Fitting a nanobody to a Yersinia YqcC-like protein

A surface that mixes exposed hydrocarbon with charged and polar groups poses a chemical problem: a partner must displace water from it while making up for the hydrogen bonds that the water supplied. The YqcC-like domain-containing protein of the Yersinia pseudotuberculosis complex presented such a surface, built from helices and loops, to a 115-residue nanobody. All structures and effects on binding described here came from computation rather than laboratory measurement.

Target sequence: MKVPVSGNFWVESIIMSTENKVRQSLQDIEFAMRETDLWQTVPPEAEAFESNEPFSIDTMAAEQWLQWVFLPRMYALLELNGPFPTRFAITPYFEEALSGDGRPDYSALLAQLRCLDDLLNKESE

Starting nanobody: QLQLVESGGGLVQAGGSMRLSCAASRNVFNYDVGWHRQAPGKQRELVAKIVLDVTIYADSVKGRFTISRDNTKNTVYLQMNSLKVEDTAVYYCAAYDYTRDLEYWGQGTQVTVSS

Predicted structure:
Amino acid sequence: MKVPVSGNFWVESIIMSTENKVRQSLQDIEFAMRETDLWQTVPPEAEAFESNEPFSIDTMAAEQWLQWVFLPRMYALLELNGPFPTRFAITPYFEEALSGDGRPDYSALLAQLRCLDDLLNKESE
Amino acid sequence: QLQLVESGGGLVQAGGSMRLSCAASRNVFNYDVGWHRQAPGKQRELVAKIVLDVTIYADSVKGRFTISRDNTKNTVYLQMNSLKVEDTAVYYCAAYDYTRDLEYWGQGTQVTVSS
Repeated sequence: MKVPVSGNFWVESIIMSTENKVRQSLQDIEFAMRETDLWQTVPPEAEAFESNEPFSIDTMAAEQWLQWVFLPRMYALLELNGPFPTRFAITPYFEEALSGDGRPDYSALLAQLRCLDDLLNKESE
Repeated sequence: QLQLVESGGGLVQAGGSMRLSCAASRNVFNYDVGWHRQAPGKQRELVAKIVLDVTIYADSVKGRFTISRDNTKNTVYLQMNSLKVEDTAVYYCAAYDYTRDLEYWGQGTQVTVSS
């Protein structure tokens, strides 16, 4: 942990820790998607990106929106050193969208999504 | 082929206000959208950007400029208040698709702020 210095010691430590936690959370989400075969190698057609609906629900499966819309935009915000979205909760959508008979157990992915929701809500406080 | 067309530029006195519009040829809700400007003899610089509903501003315009969009009209706006002579530039609308590494730019609209 960085030792305090005059002028900005806690602000720098908090910013680096929060940014690293968000980066790690996004990487953990990607890993969980790969482990359950949700990660795709071919992006959706351009028209799928033209939705005005939340989560692009009319043009993309939930996992497509996560991989091709949400994650790249979060990495773009990381490169800008924040700020990050607030009042943001994606886990309830994925809990419903990934449910169903015969589907794999997505509890690991859902846990990572909940971790991210918690991080982003703490950042806004 | 997404096309962007800026409008609303012109001549305005310092301290005045102006609203720029960027008409997109199709929906840009899932693109990062923004405004850049280029003053004579200077490099193009970011003015304002929207990423995942987060608005980002250059320090020189914070508190004076507001970026917004109307997805029902496929239009991005830049409201510019308390204009200064140093805001004089060509303003460009841009949209960026990070997933496919594609950038789209308008042809620009001139804003001239007179003292």

Residues were numbered sequentially along each chain, not by an antibody scheme. Every mutation was made in the nanobody, whose binding loops are CDR1, CDR2 and CDR3, and each step began from the best design so far, the current lead.

The first step combined V to L at position 54, in CDR2, with T to M at position 99, in CDR3, and gave a loss in predicted affinity. Both side chains grew, but neither the starting design nor the variant could be placed reliably on the target, so contacts offered no explanation. The starting design was retained.

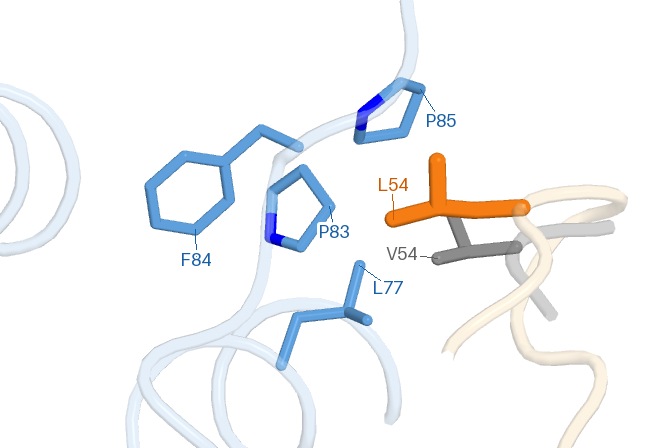
V to L at position 54, with the old side chain gray, the new one orange and target L77, P83, F84 and P85 blue. The close-ups each come from a single predicted structure, whose polar contacts are dashed; only those that persist from model to model count as bonds in the text.

Y to F at position 98, in CDR3, was evaluated next, and the prediction was favorable. The nanobody now took up a defined position, with F98 resting against target P72 and R73. Removing the hydroxyl plausibly let the ring lie on the hydrocarbon parts of these residues without taking a polar group out of water. This variant became the current lead.

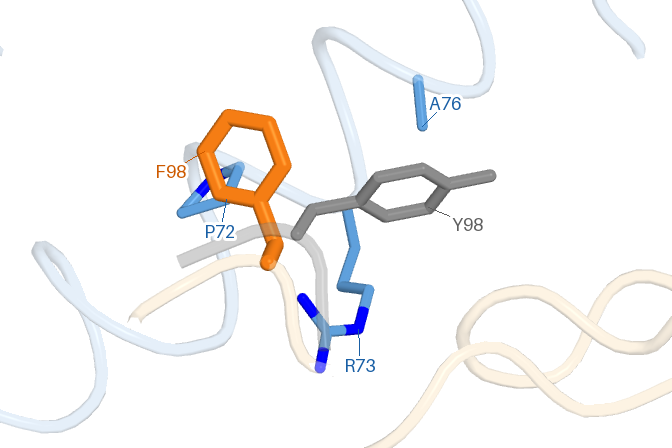
Y to F at position 98, beside target P72, R73 and A76.

With N to Y at position 27, in CDR1, and T to A at position 99, the nanobody was predicted to perform better than the current lead. N27 had hydrogen-bonded to target N52 and the backbone of target E50, whereas Y27 lay along target E50, S51 and N52. T99 had touched target P43, F49 and W68, of which A99 kept F49. Elsewhere, binder R26 reached target E50, binder F98 reached target A76, and binder N71 gained a backbone hydrogen bond to target N52. Broader packing may have outweighed the lost bonds, though neither mutation could be credited alone. Both were carried forward.

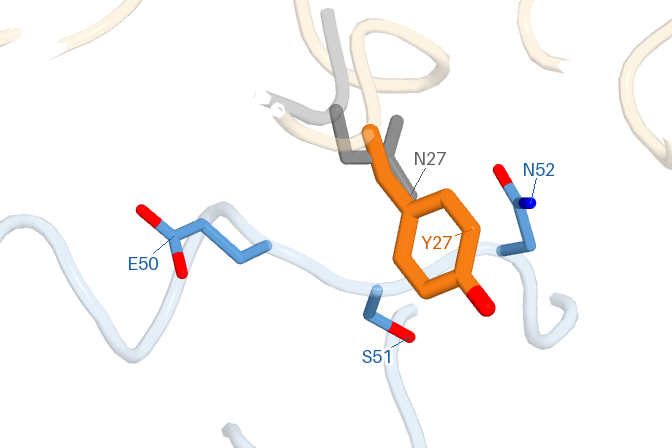
N to Y at position 27, beside target E50, S51 and N52.

The variant with L to D at position 52, in CDR2, was modelled as a far weaker binder than the current lead. L52 had nestled among target F70, R73, M74 and P85, and with aspartate no dependable complex emerged. Burying a carboxylate in this largely nonpolar patch probably cost more than the nearby arginine could repay. Leucine stayed.

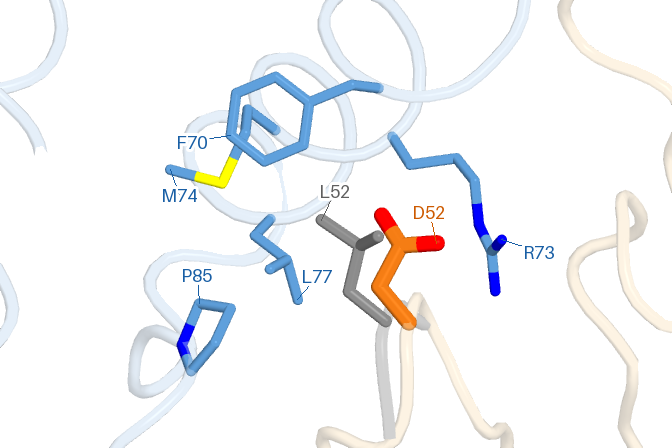
L to D at position 52, overlaid on the earlier design's pose among target F70, R73, M74 and P85.

Pairing Y to N at position 27 with L to D at position 52 produced a large loss in computed affinity. Y27 had covered target E50 to N52, and L52 the patch around target M74, but the variant had no trustworthy placement and was dropped. The aspartate had already been enough to cause such a loss alone.

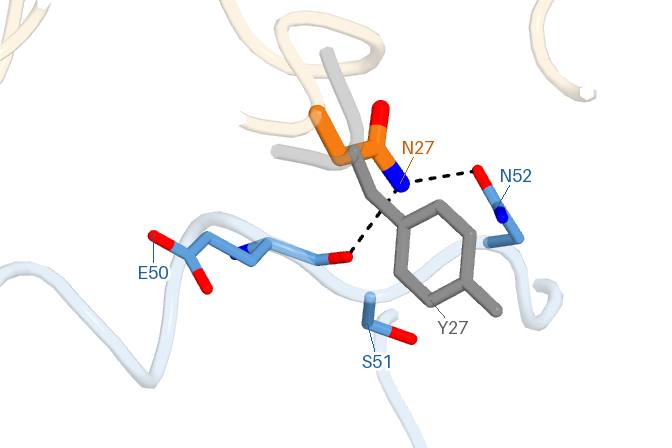
Y to N at position 27, with target E50, S51 and N52.

Y to N at position 27, this time with R to I at position 100 in CDR3, lowered predicted affinity. N27 recovered its earlier hydrogen bonds in place of the ring's packing. R100 had bonded to the backbone of target P44 and leaned on target A46 and F49, while I100 found no lasting partner. Backbone hydrogen bonds from binder F29 to target R73 and from binder N71 to target N52 also disappeared. Either mutation could have contributed, and neither was kept.

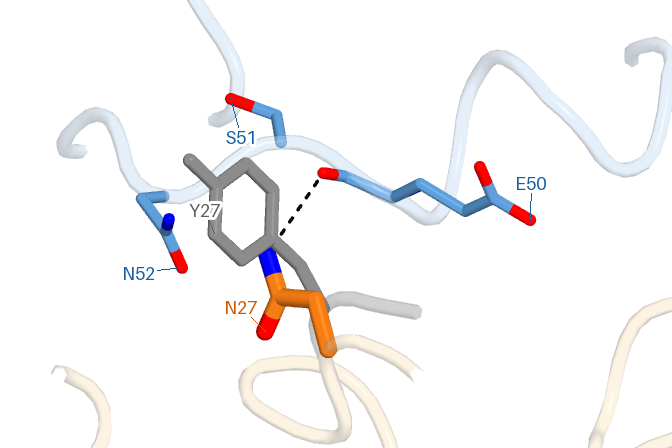
Y to N at position 27, near the target loop residues E50, S51 and N52.

R to Q at position 26, in CDR1, was assessed together with L to D at position 52, and the prediction was strongly unfavorable. The pair removed both the charge that formed a salt bridge with target E50 and the leucine beside target F70 and M74. No clear binding mode remained. Any effect of the glutamine was obscured by the aspartate, and the current lead stood.

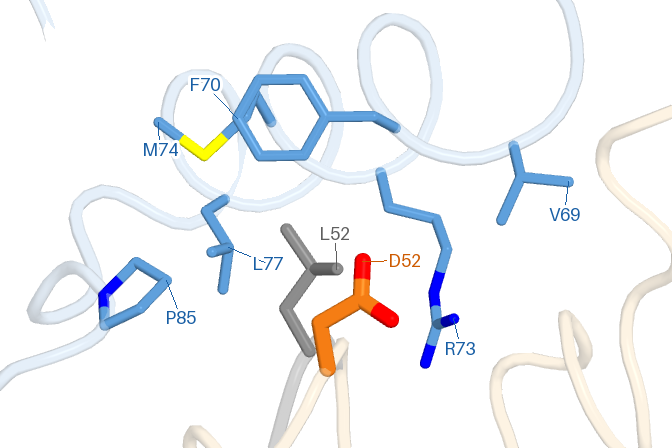
L to D at position 52, superposed on the earlier design's pose near target V69, F70, R73, M74, L77 and P85.

A variant carrying L to I at position 52 and F to I at position 98 performed far worse than the current lead in the prediction. I52 kept the leucine's partners and added target F88, while I98 held target P72 and R73 but lost A76. Binder D53 gained a hydrogen bond to the backbone of target T86. CDR1 also shifted: Y27 left target E50 and S51 for E53 and P54, and F29 lost target N52. Side chains that branch close to the backbone may have altered how the nanobody sat, despite remaining hydrophobic. Both were discarded.

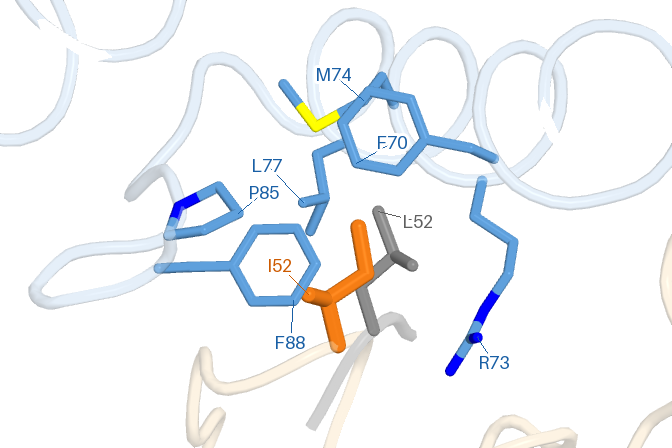
L to I at position 52, among target F70, R73, M74, P85 and F88.

With V to L at position 51, in CDR2, the nanobody was predicted to bind about as well as the current lead. V51 had touched target R73 and L77, and the longer leucine also reached target A76, but the backbone hydrogen bond from binder F29 to target R73 was lost. The two effects may have cancelled. Valine was retained.

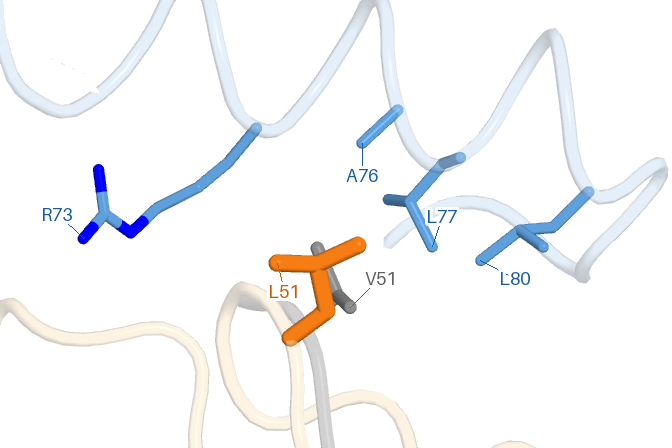
V to L at position 51, beside target R73, A76, L77 and L80.

L to D at position 52 with R to Y at position 100 registered a large loss in computed affinity. The original residues had engaged the patch around target M74 and the stretch from target P44 to F49, respectively, and the variant could not be located with confidence. It was set aside, revealing little about tyrosine because the aspartate was again present.

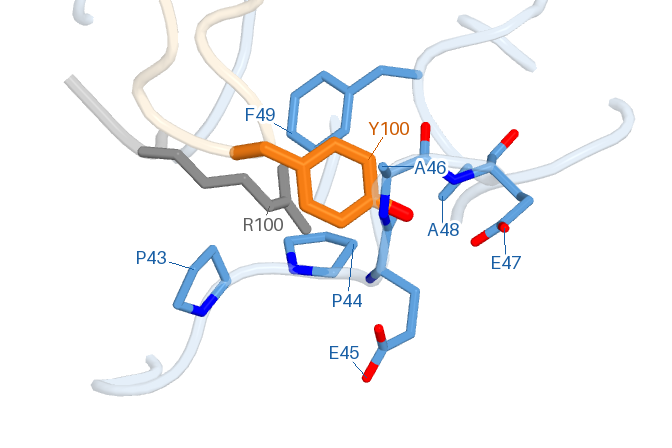
R to Y at position 100, overlaid on the earlier design's pose along target P43 to F49.

R to L at position 100, made alone, led to a steep fall in predicted affinity. Leucine could not reproduce the arginine's hydrogen bond to the backbone of target P44, and no reliable complex was found. This suggested that the polar tip helped to anchor CDR3, although the contacts did not explain why the earlier isoleucine variant had suffered less. Arginine stayed.

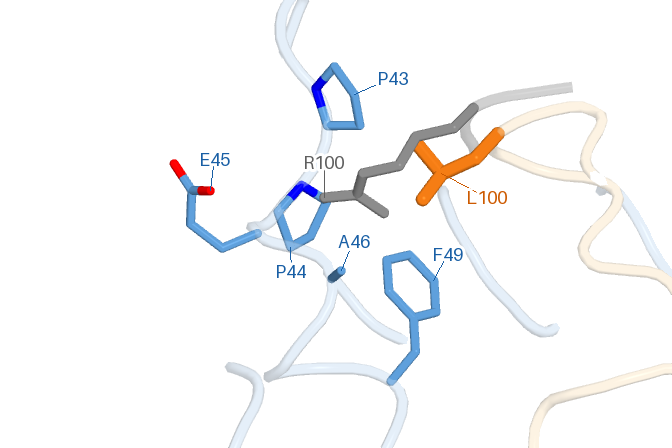
R to L at position 100, near target P43, P44, A46 and F49.

F to N at position 29, in CDR1, and D to L at position 97, in CDR3, were evaluated together, and the prediction was strongly favorable. F29 had rested against target N52; N29 hydrogen-bonded to it and preserved the backbone bond to target R73. D97 had lacked a stable partner, whereas L97 met target F49. Binder F98 gave up target R73 and A76, and binder R100 exchanged target A46 for P43. Matching amide to amide and hydrocarbon to aromatic ring offered a likely explanation, though the shares could not be separated. Both mutations entered the current lead.

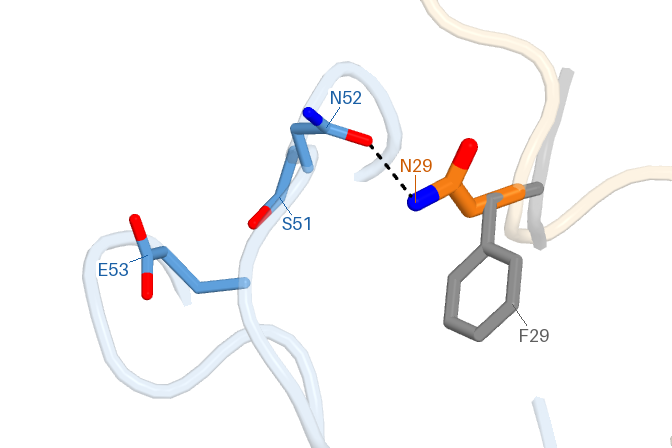
F to N at position 29, beside target S51, N52 and E53.

The variant with R to H at position 26 was predicted to perform roughly on par with the current lead. Histidine still touched target E50 but made no salt bridge, while binder R100 gained contact with target E45 and A46. The bridge was perhaps worth little, as is common for ion pairs exposed to water. The mutation was not adopted.

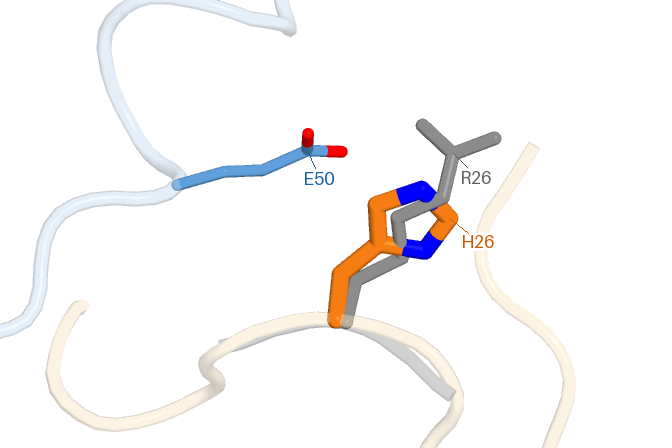
R to H at position 26, next to target E50.

Set against the current lead, L to F at position 97 gave a much weaker predicted binder. Either side chain touched target F49, but with phenylalanine, binder N30 no longer packed against that residue and binder F98 parted from target P72. The larger, rigid ring may have pushed its neighbors off the surface. Leucine was kept.

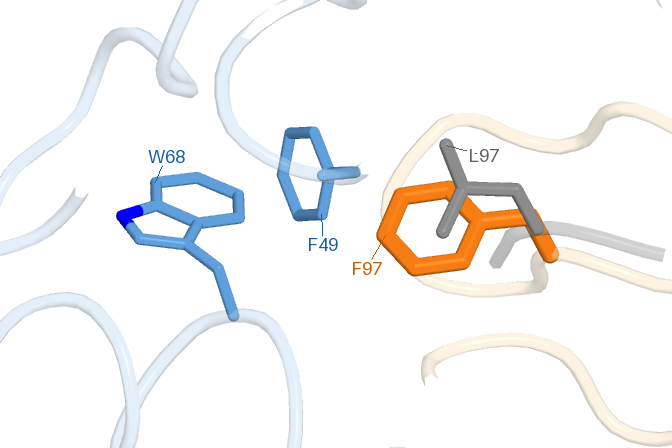
L to F at position 97, beside target F49 and W68.

D to W at position 32, in CDR1, combined with F to L at position 98, showed a large loss in modelled affinity. D32 had formed a salt bridge with target R73, whereas W32 made no consistent contact, and L98 only grazed target P72. CDR1 rearranged: N29 and Y31 found new hydrogen bonds to the target S51 backbone and target E50, but N30 lost target S56 and V69, and Y31 lost its backbone bond to target R73. The missing charge, the missing ring or both could have been responsible. Neither mutation was retained.

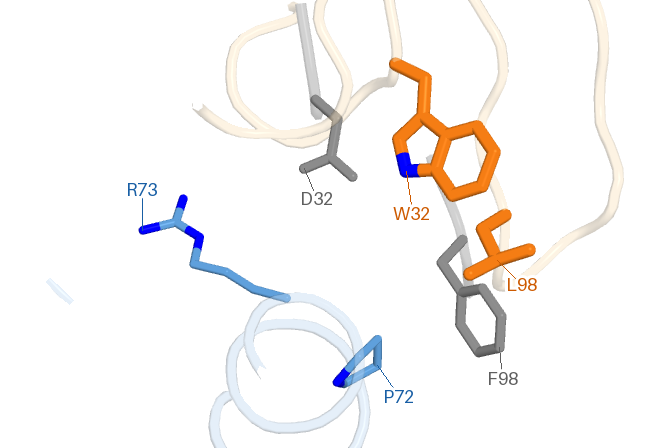
F to L at position 98 and D to W at position 32, with target P72 and R73.

V to S at position 51 with L to E at position 52 sharply reduced predicted affinity. Together the original residues had covered target F70, R73, M74, L77 and P85, and their polar replacements left no credible arrangement of the complex. This agreed with a need for hydrocarbon here, although the glutamate was not tested alone. The current lead was unchanged.

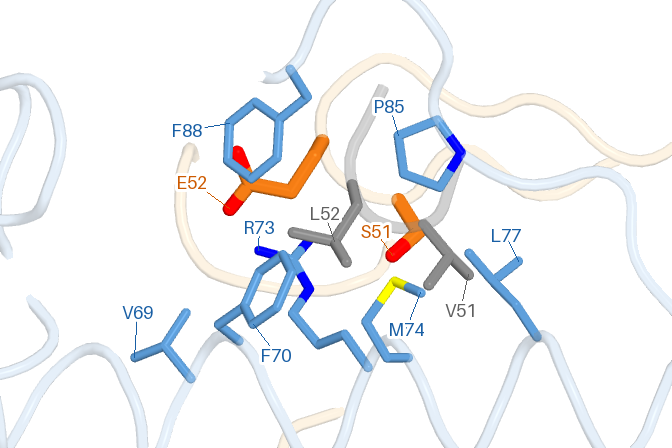
L to E at position 52 and V to S at position 51, laid onto the earlier design's pose near target F70, R73, M74, L77 and P85.

L to F at position 97 was examined with R to L at position 100, and the prediction was strongly unfavorable. F97 still met target F49, and L100 lay against target P43 and F49, but the hydrogen bond to the target P44 backbone was gone. Binder F98 lost target P72, and binder A99 lost target F49. Each mutation had fared badly alone, and the combination was also rejected.

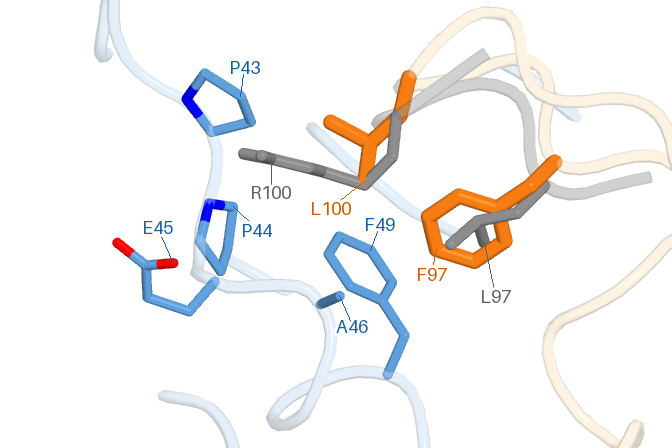
R to L at position 100 and L to F at position 97, near target P43, P44, A46 and F49.

The best design overall carried N to Y at position 27, F to N at position 29, D to L at position 97, Y to F at position 98 and T to A at position 99. It was predicted to bind far better than the starting nanobody, through a confidently modelled interface.

Final nanobody: QLQLVESGGGLVQAGGSMRLSCAASRYVNNYDVGWHRQAPGKQRELVAKIVLDVTIYADSVKGRFTISRDNTKNTVYLQMNSLKVEDTAVYYCAAYLFARDLEYWGQGTQVTVSS

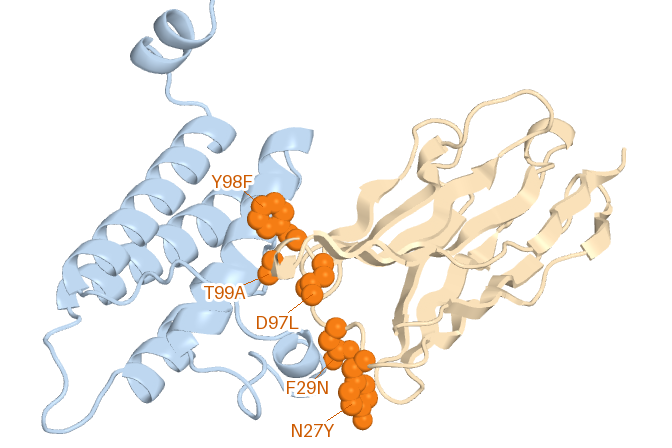
The final complex, with the target pale blue, the nanobody pale orange and the side chains that differ from the start as orange spheres.

Taken together, the predictions favored a different chemistry in each loop. In CDR2 they favored leucine at position 52 against target F70, M74, L77 and P85, with valine or leucine at 51, while binder V54 and I56 extended this nonpolar face toward target P83 to P85 and L80. In CDR1 the preferred combination was tyrosine at 27 along target E50 to N52, asparagines at 29 and 30 bonding to target N52 and S56, and aspartate at 32 paired with target R73. Position 26 accepted arginine or histidine. Framework R69 remained close to the like charge of target R73, a possible strain that was never tested.

In CDR3 the predictions favored leucine at 97 and alanine at 99 around target F49, phenylalanine at 98 on target P72, and arginine at 100 reaching the backbone of target P44. They disfavored an acidic residue at 52, phenylalanine at 97, tyrosine at 98 and a nonpolar replacement at 100. On the weaker evidence of paired mutations, they also argued against isoleucine at 52, an aliphatic side chain at 98 and tryptophan at 32.